# Fitting an antibody to an acidic face of CutA

How can an antibody grip a surface that mixes exposed carboxylates with small nonpolar patches? Acidic groups need water or polar partners, while alanines, prolines and aromatic rings reward a close fit. This site on CutA, a bacterial divalent-cation tolerance protein, presented both demands across its helices, strands and loops.

Target sequence: MILVATTTPDRATADAIAAALVEQRLAACVQISGPITSVYRWEGAVETGQEWLCTAKTTAERWLEVERLVTELHPYETPELIATPITHASPVYAEWLREQVAESAGRSR

Starting antibody Fv: VH: EVQLVESGGGLVQPGGSLRLSCAASGFTDDNSYMHWVRQAPGKGLEWVAATYLGSGSTTYADSVKGRFTISADTSKNTAYLQMNSLRAEDTAVYYCARSNSDHIYAMEYWGQGTLVTVSS VL: DIQMTQSPSSLSASVGDRVTITCRASQSGRYKLAWYQQKPGKAPKLLIYSTSKLQSGVPSRFSGSRSGTDFTLTISSLQPEDFATYYCQQEGFPLTFGQGTKVEIK

Co-folded model of the target and the binder:
């Protein structure tokens, strides 16, 4: 299982990405946090901006589809899109998560 | 064939209201935005509002926030713009436009526009 | 809040000329950009999306590029049907258009 993070420049973009991932069964759920303050270097300068953080819970086998969908929906040329392993999860939640992203809802692993 | 057709434009007095409709046909999914974009006579394009058809989330230009409401009925393939508290500076041709799922922030499809005139 | 500054506001050129229109973002150029053509009395037509991708059905003489916060629409060999006004648009909310560039054919 993996946690996928991306940051968007506006809430409407975060809403669109989250909805698409859940509707297409590419993520079991997505939390939207924000606004957050982002500090980054761009074009040789350190910039500060407001963004929204999407955190999606899914499986490693869905990563390439998640990457493709998020890249298509993201307005940035170089969007943040990273994954970290979920090392531990409660058994009930882990079972539910895998069921939500199964290719035919609750079948095949 | 993809088509967008606006209706509901007309002459209205300042402070009045109008409801614009945008009938859509030929679209196959809801992973897109429906937009309203306006153009005052002899002026450039101004984005007004958007709704994400997959969730109904909305966003507005600052110039119309609190006065205009965008909505969509996906079962009827129709988007709406409810315009309240109209002002003379709202006079424009109003276009509806729609993105595609693979370039969601670019407006691939456009209607031919409907004229809204706000005048005493 | 991002503003898009388009230049020039108008230009005159001959058929066959290479035409360049620039759109500058007021902040970081992290967003992608779209380009539109609008002829008098018509709705805008999408030419370029995602900064440099040519929309289906648009002639290959149109191209888009970016350098930093400067975005460029290029018409490699101007044709009579390219007489129009051109707009850039930030691909992200708030969707912001440039003020337009009118291209006149001599």

Residues are numbered sequentially along each chain, not by an antibody numbering scheme. Nothing was tested in the lab: all structures and effects on binding were predicted by a model.

At the start, the heavy chain lay against CutA's helices around Ala16 and Leu73, while light CDR-L1 met its Trp42 and the loop from His74 to Glu77. This design served as the first running best, and each variant was built from and compared with the running best of the moment.

## 1. Light 28, 31, 92 and 93

Four light-chain mutations, serine 28 to arginine, tyrosine 31 to arginine, glycine 92 to phenylalanine and phenylalanine 93 to tyrosine, were together predicted to diminish binding. Light Ser28 had rested on CutA's Trp42, and light Tyr31 on its Pro9, Pro75 and Tyr76. The variant could not be placed reliably, leaving its new contacts and the cause unknown.

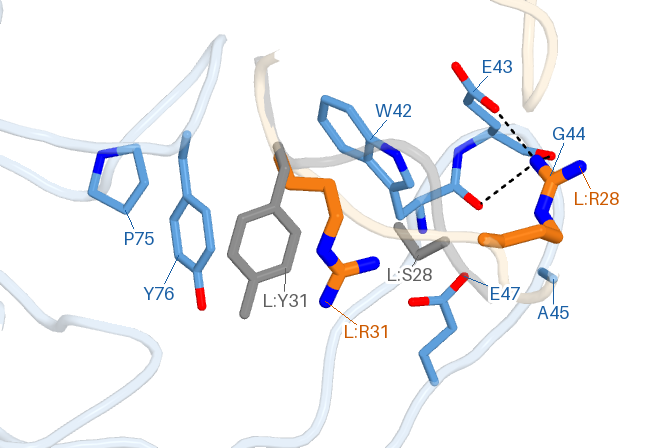
Light serine 28 and tyrosine 31 to arginine near CutA's Trp42, Pro75 and Tyr76, with old side chains gray, new ones orange and target residues blue. In every panel, a dashed line is a polar contact in that particular model; the text counts only contacts that most of the models share.

## 2. Heavy 31 and 33

With heavy asparagine 31 to tyrosine and tyrosine 33 to tryptophan, the modelled interface improved. Both original residues had only grazed the target. Heavy Tyr31 now lay against CutA's Glu23, Gln24 and Arg107, hydrogen bonding to the Glu23 backbone and to Arg107, while heavy Trp33 covered its Ala16.

The larger side chains probably bridged gaps, outweighing contacts lost at heavy Thr59 and Tyr105, though their separate contributions were unknown. Both mutations entered the running best.

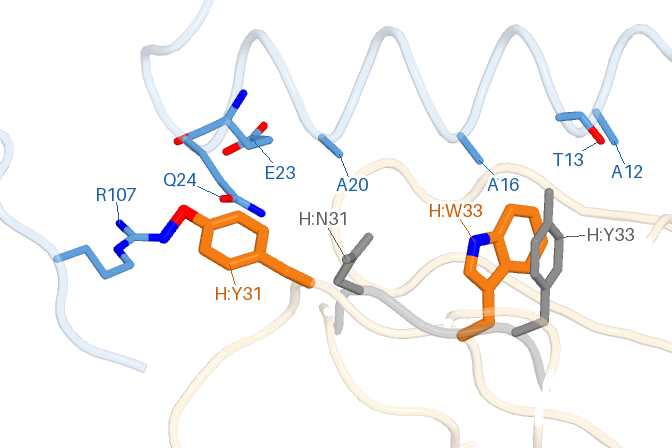
Heavy asparagine 31 to tyrosine and tyrosine 33 to tryptophan beside CutA's Ala16, Glu23, Gln24 and Arg107.

## 3. Heavy 55 and light 28, 31 and 93

Heavy serine 55 to leucine, joined by light serine 28 to arginine, tyrosine 31 to arginine and phenylalanine 93 to valine, left predicted binding about the same. Light Arg31 kept CutA's Pro9 and Tyr76 but lost Pro75. Light Arg28 traded a hydrogen bond to the target's Trp42 for contact with Glu43, and light Val93 engaged its Asp10 instead of Ala12. Heavy Leu55 stayed peripheral. Gains and losses may have cancelled, and the running best stood.

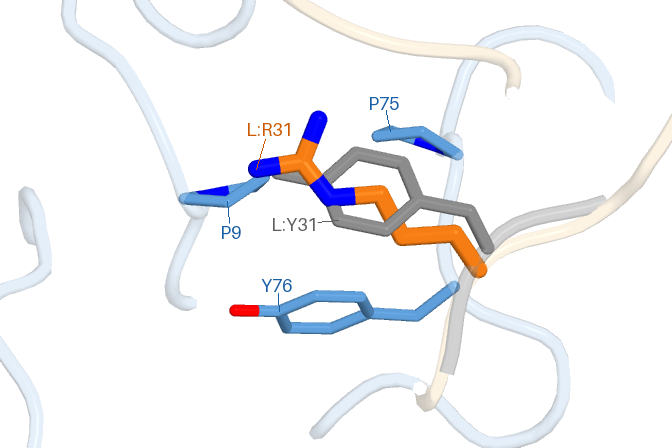
Light tyrosine 31 to arginine beside CutA's Pro9, Pro75 and Tyr76.

## 4. Heavy 105 and light 92

Pairing heavy tyrosine 105 to valine with light glycine 92 to leucine was predicted to destabilize the complex severely. Heavy Tyr105 had hydrogen bonded to CutA's Thr13 and leaned on Pro75, which light Gly92 also skirted. Valine lacks that reach and leucine might crowd the proline, but without a dependable pose these remained guesses.

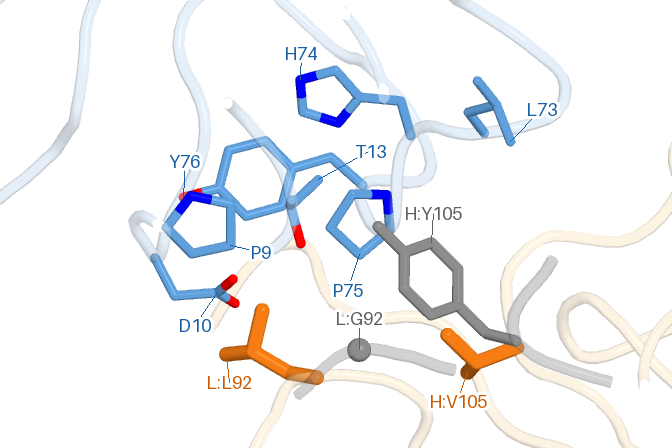
Heavy tyrosine 105 to valine and light glycine 92 to leucine near CutA's Thr13 and Pro75.

## 5. Heavy 104 and light 29, 32 and 92

Heavy isoleucine 104 to leucine, with light glycine 29 to threonine, lysine 32 to arginine and glycine 92 to phenylalanine, was expected to hurt. Light Arg32 formed a salt bridge with CutA's Glu77, and light Phe92 reached its Pro9, Asp10 and Pro75, while light Thr29 made little contact.

However, the antibody shifted. Heavy residue 104 moved from the target's Leu73 to Ala16, light Tyr31 left Pro9, and light Thr51 lost its hydrogen bond to Glu77. The new contacts apparently cost more than they returned.

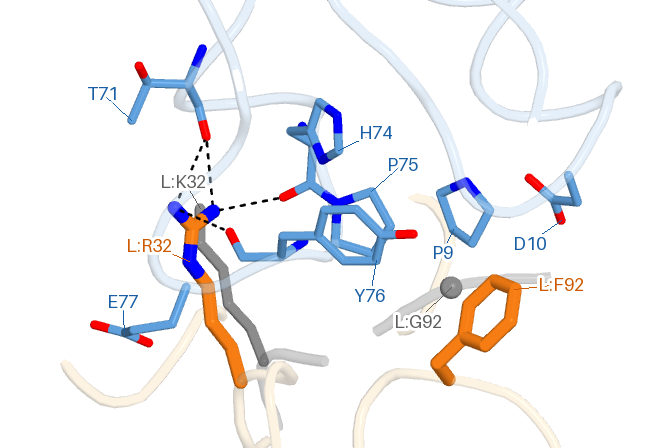
Light lysine 32 to arginine and glycine 92 to phenylalanine near CutA's Pro9, Pro75 and Glu77.

## 6. Light 30 and 31

Light arginine 30 to serine plus tyrosine 31 to leucine was predicted to be very harmful. Light Arg30 had lain against CutA's Tyr40, Trp42 and Tyr76 and formed a salt bridge with Glu51. Arginine suits such a spot because its flat, charged tip can meet both rings and carboxylates. Serine can do little of this, and leucine removed the neighbouring ring too, although no trustworthy pose emerged to confirm the explanation.

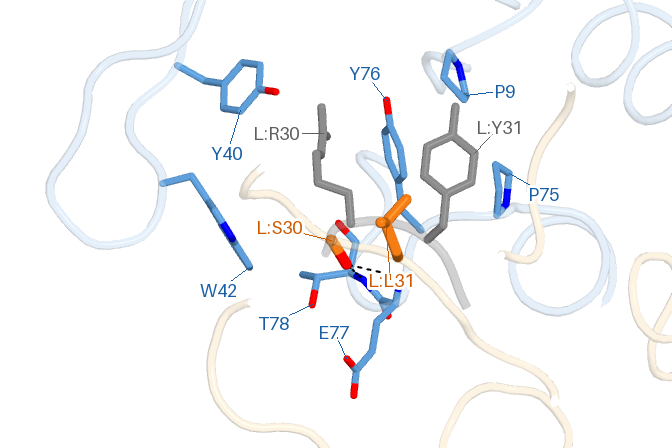
Light arginine 30 to serine and tyrosine 31 to leucine near CutA's Tyr40, Trp42 and Tyr76.

## 7. Heavy 57

On its own, heavy serine 57 to threonine was predicted to boost binding. Serine had hydrogen bonded to CutA's Asp15, whereas threonine nestled against both Ala12 and Asp15. Its extra methyl group plausibly added a close fit to the helix while keeping a hydroxyl available near the acid. The mutation joined the running best.

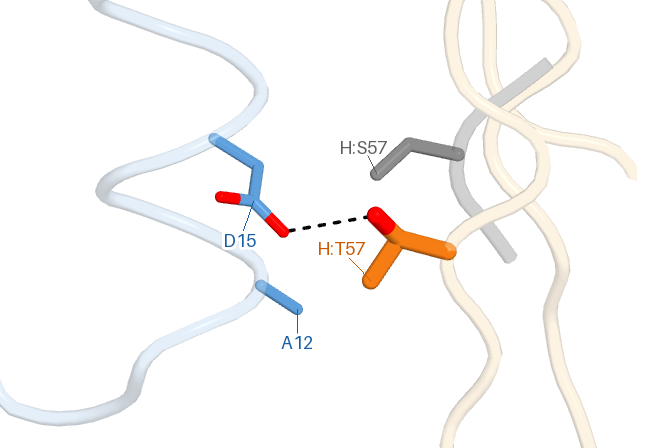
Heavy serine 57 to threonine beside CutA's Ala12 and Asp15.

## 8. Light 30 and 31

The modelled interface deteriorated sharply with light arginine 30 to isoleucine and tyrosine 31 to phenylalanine. Light Phe31 retained the tyrosine's partners. Light Ile30 still touched CutA's Trp42 and Tyr76 and kept the backbone hydrogen bond to Glu77, but it lost Tyr40 and the Glu51 salt bridge. This pointed toward the missing arginine, though the lost tyrosine hydroxyl could also have mattered.

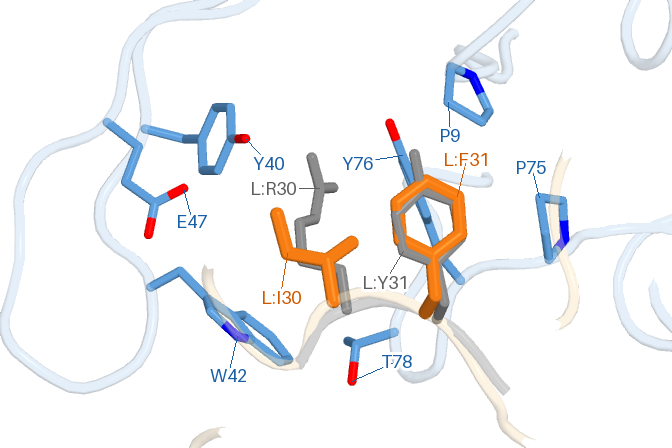
Light arginine 30 to isoleucine and tyrosine 31 to phenylalanine near CutA's Tyr40, Trp42 and Tyr76.

## 9. Light 31 and 93

Light tyrosine 31 to glutamate and phenylalanine 93 to histidine were predicted to diminish binding greatly. The original rings had covered CutA's Pro9, Pro75 and Tyr76, and its Asp10 and Ala12, respectively. A carboxylate would be a poor partner for prolines on an already acidic face, but the model settled on no convincing arrangement, so the cause stayed uncertain.

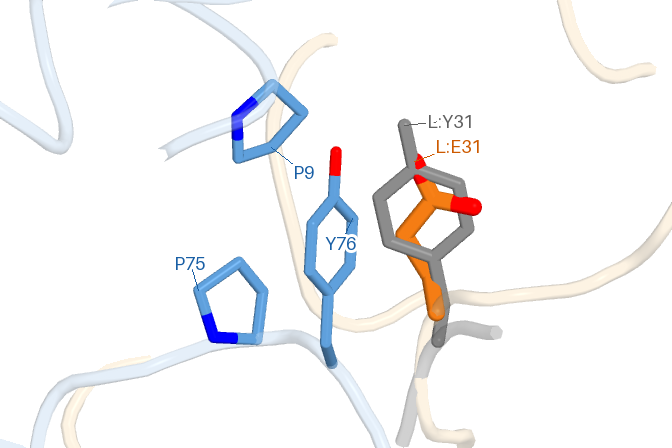
Light tyrosine 31 to glutamate near CutA's Pro9, Pro75 and Tyr76.

## 10. Heavy 55 and light 31, 32 and 93

Combining heavy serine 55 to histidine with light tyrosine 31 to lysine, lysine 32 to arginine and phenylalanine 93 to leucine was expected to hurt badly. Heavy His55 gained CutA's Ala19, but light Lys31 lost Pro75 and light Leu93 hardly reached the target. Light Arg32 hydrogen bonded to the target's Tyr76 backbone in place of Thr71, and CutA's Glu77 lost its bonds to light Thr51 and Arg66. Extra positive charge seemingly could not make up for a looser fit.

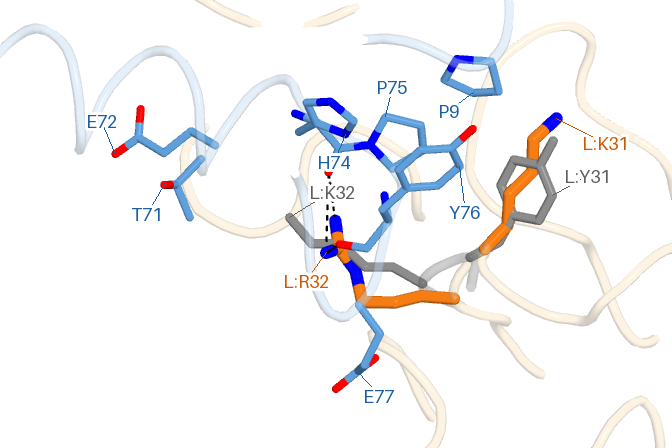
Light lysine 32 to arginine and tyrosine 31 to lysine along CutA's Thr71, Pro75, Tyr76 and Glu77.

## 11. Heavy 57 and light 31, 32 and 93

Heavy threonine 57 to leucine, alongside light tyrosine 31 to phenylalanine, lysine 32 to arginine and phenylalanine 93 to tyrosine, was predicted to destabilize the complex strongly. Light Lys32 had hydrogen bonded to CutA's backbone at Thr71, His74 and Pro75, a geometry that arginine may struggle to copy. Heavy Thr57's fit against the target's Ala12 and Asp15 was also at stake. With the pose unresolved, no single mutation could be blamed.

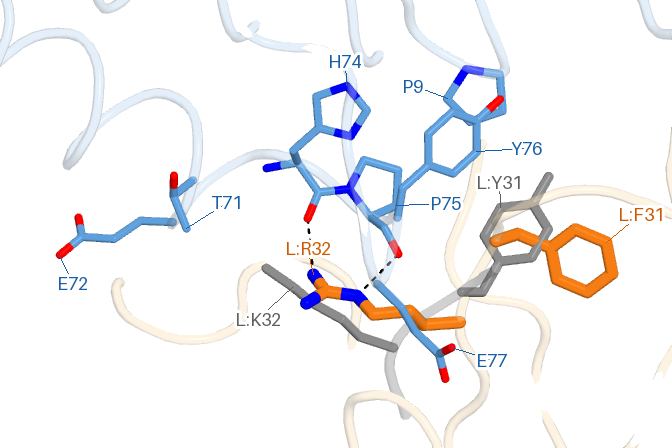
Light lysine 32 to arginine and tyrosine 31 to phenylalanine near CutA's His74, Pro75 and Tyr76.

## 12. Light 31

Light tyrosine 31 to leucine alone was predicted to be harmful. Leucine kept CutA's Pro75 and Tyr76 but fell short of Pro9, and light Lys32 lost its hydrogen bond to the Thr71 backbone. Broad coverage of this patch appeared to matter more than hydrophobicity alone. The penalty was milder than in variant 6, suggesting that removing light Arg30 had added to the damage there.

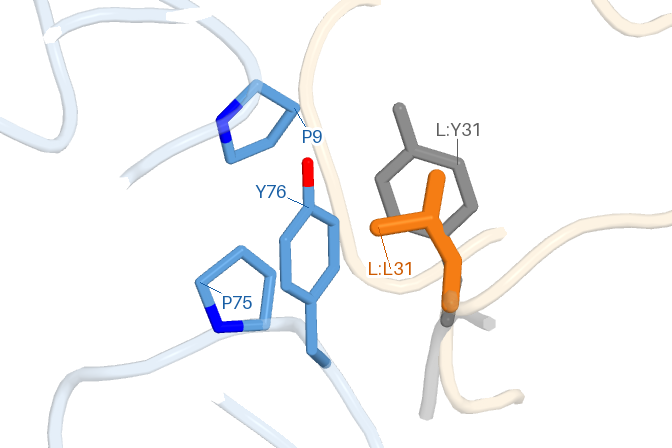
Light tyrosine 31 to leucine beside CutA's Pro9, Pro75 and Tyr76.

## 13. Heavy 52 and 102 and light 29 and 91

Heavy tyrosine 52 to proline and aspartate 102 to serine, with light glycine 29 to serine and glutamate 91 to alanine, were predicted to stabilize the complex. Heavy Asp102 had sat close to CutA's Glu72, negative against negative, and serine replaced that repulsion with a hydrogen bond. Light Ala91 shed another acid and settled against the target's Pro75, while the light Ser29 backbone hydrogen bonded to its Trp42.

Heavy Pro52 gave up the tyrosine's contacts with CutA's Ala16 and Ala19. Charge relief was a plausible reason for the net gain, but no mutation was tested separately. All four passed into the running best.

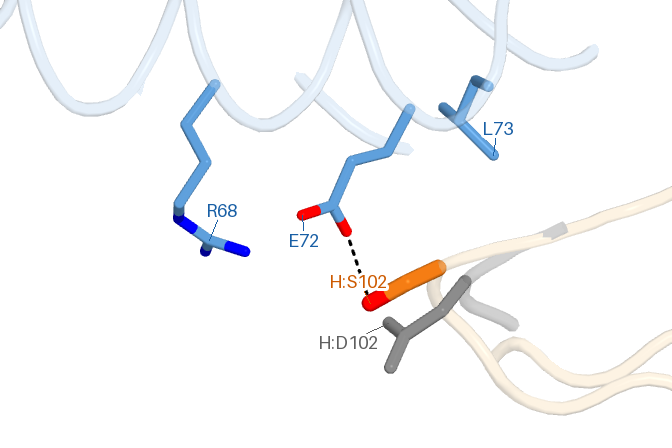
Heavy aspartate 102 to serine near CutA's Arg68, Glu72 and Leu73.

## 14. Heavy 105

Changing heavy tyrosine 105 to histidine was predicted to diminish binding. Both rings touched CutA's Pro75, so local contacts did not explain the loss. The smaller, more polar ring may have covered the proline less well. Farther away, heavy Tyr31 lost its hydrogen bond to the target's Glu23 backbone.

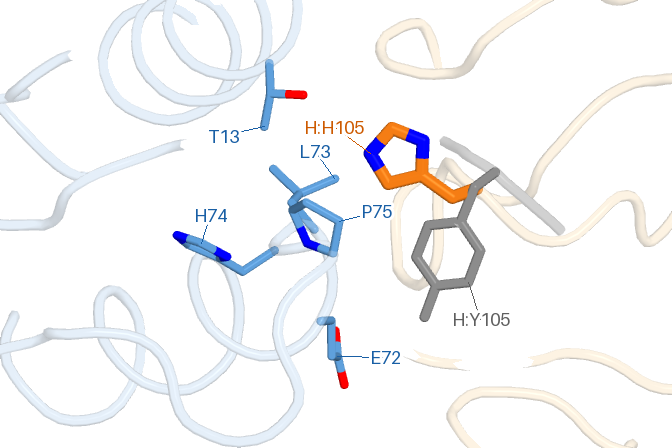
Heavy tyrosine 105 to histidine near CutA's Thr13, Leu73 and Pro75.

## 15. Heavy 103 and 105

With heavy histidine 103 to phenylalanine and tyrosine 105 to histidine, the modelled interface deteriorated. Heavy Phe103 only brushed CutA's Glu72, and heavy His105 remained on Pro75. Heavy Trp33 slipped from the target's Ala16 to Ala12, and light Ala91 left Pro75. The phenylalanine evidently did not rescue the histidine mutation.

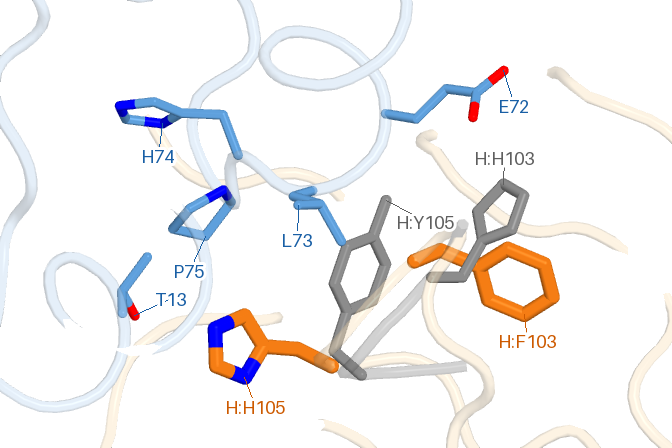
Heavy tyrosine 105 to histidine and histidine 103 to phenylalanine near CutA's Glu72, Leu73 and Pro75.

## 16. Heavy 54, 55 and 105 and light 51

Heavy glycine 54 to arginine, serine 55 to methionine and tyrosine 105 to phenylalanine, plus light threonine 51 to serine, were predicted to be harmless overall but no real help. Heavy Arg54 gained a salt bridge to CutA's Glu23, while heavy residues 55 and 31 lost their hydrogen bonds to it, perhaps an even trade. Heavy Phe105 covered the target's Thr13 and Pro75, hinting that the hydroxyl was dispensable. Light Ser51 kept the hydrogen bond to CutA's Glu77. The running best was unchanged.

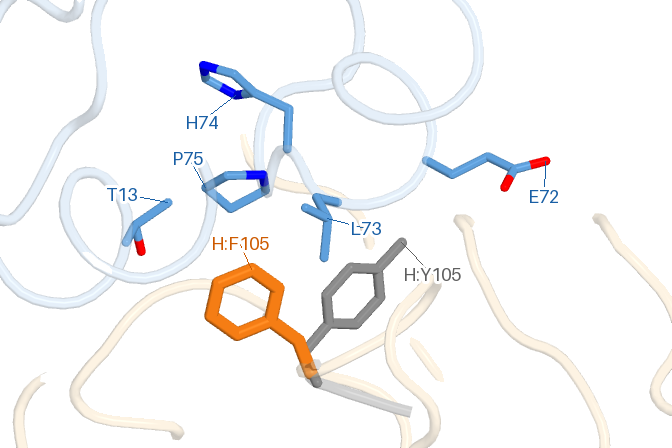
Heavy tyrosine 105 to phenylalanine beside CutA's Thr13 and Pro75.

## The resulting design

Variant 13 was the best overall, with predicted binding far better than the start and a moderately confident modelled interface. It carried heavy Tyr31, Trp33, Pro52, Thr57 and Ser102, with light Ser29 and Ala91.

Final sequence: VH: EVQLVESGGGLVQPGGSLRLSCAASGFTDDYSWMHWVRQAPGKGLEWVAATPLGSGTTTYADSVKGRFTISADTSKNTAYLQMNSLRAEDTAVYYCARSNSSHIYAMEYWGQGTLVTVSS VL: DIQMTQSPSSLSASVGDRVTITCRASQSSRYKLAWYQQKPGKAPKLLIYSTSKLQSGVPSRFSGSRSGTDFTLTISSLQPEDFATYYCQQAGFPLTFGQGTKVEIK

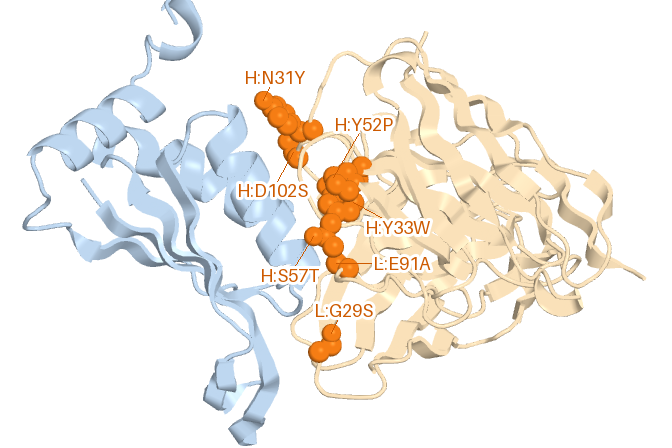
The final complex, with CutA pale blue, the antibody pale orange and side chains that differ from the start as orange spheres.

## What CutA wants from a binder

The predictions favored an intact CDR-L1 core: light Arg30 among CutA's aromatic rings and Glu51, light Tyr31 across its Pro9, Pro75 and Tyr76, and light Lys32 along the loop backbone. Light Thr51 and Arg66 supplied polar partners for the target's Glu77.

On the heavy chain, they favored large aromatics at 31 and 33, threonine at 57, and tyrosine or possibly phenylalanine at 105. Small, uncharged residues at heavy 102 and light 91 suited the surface around CutA's Glu72 and Pro75, although that evidence came from a combined change.

The predictions argued against acids beside CutA's carboxylates, leucine at light 31 and histidine at heavy 105. Every variant that replaced light Arg30, put arginine at light 32 or added bulk at light 92 also fared worse, though always alongside other mutations. Even on this acidic face, the model favored close fit and well-placed polar groups over simply adding positive charge.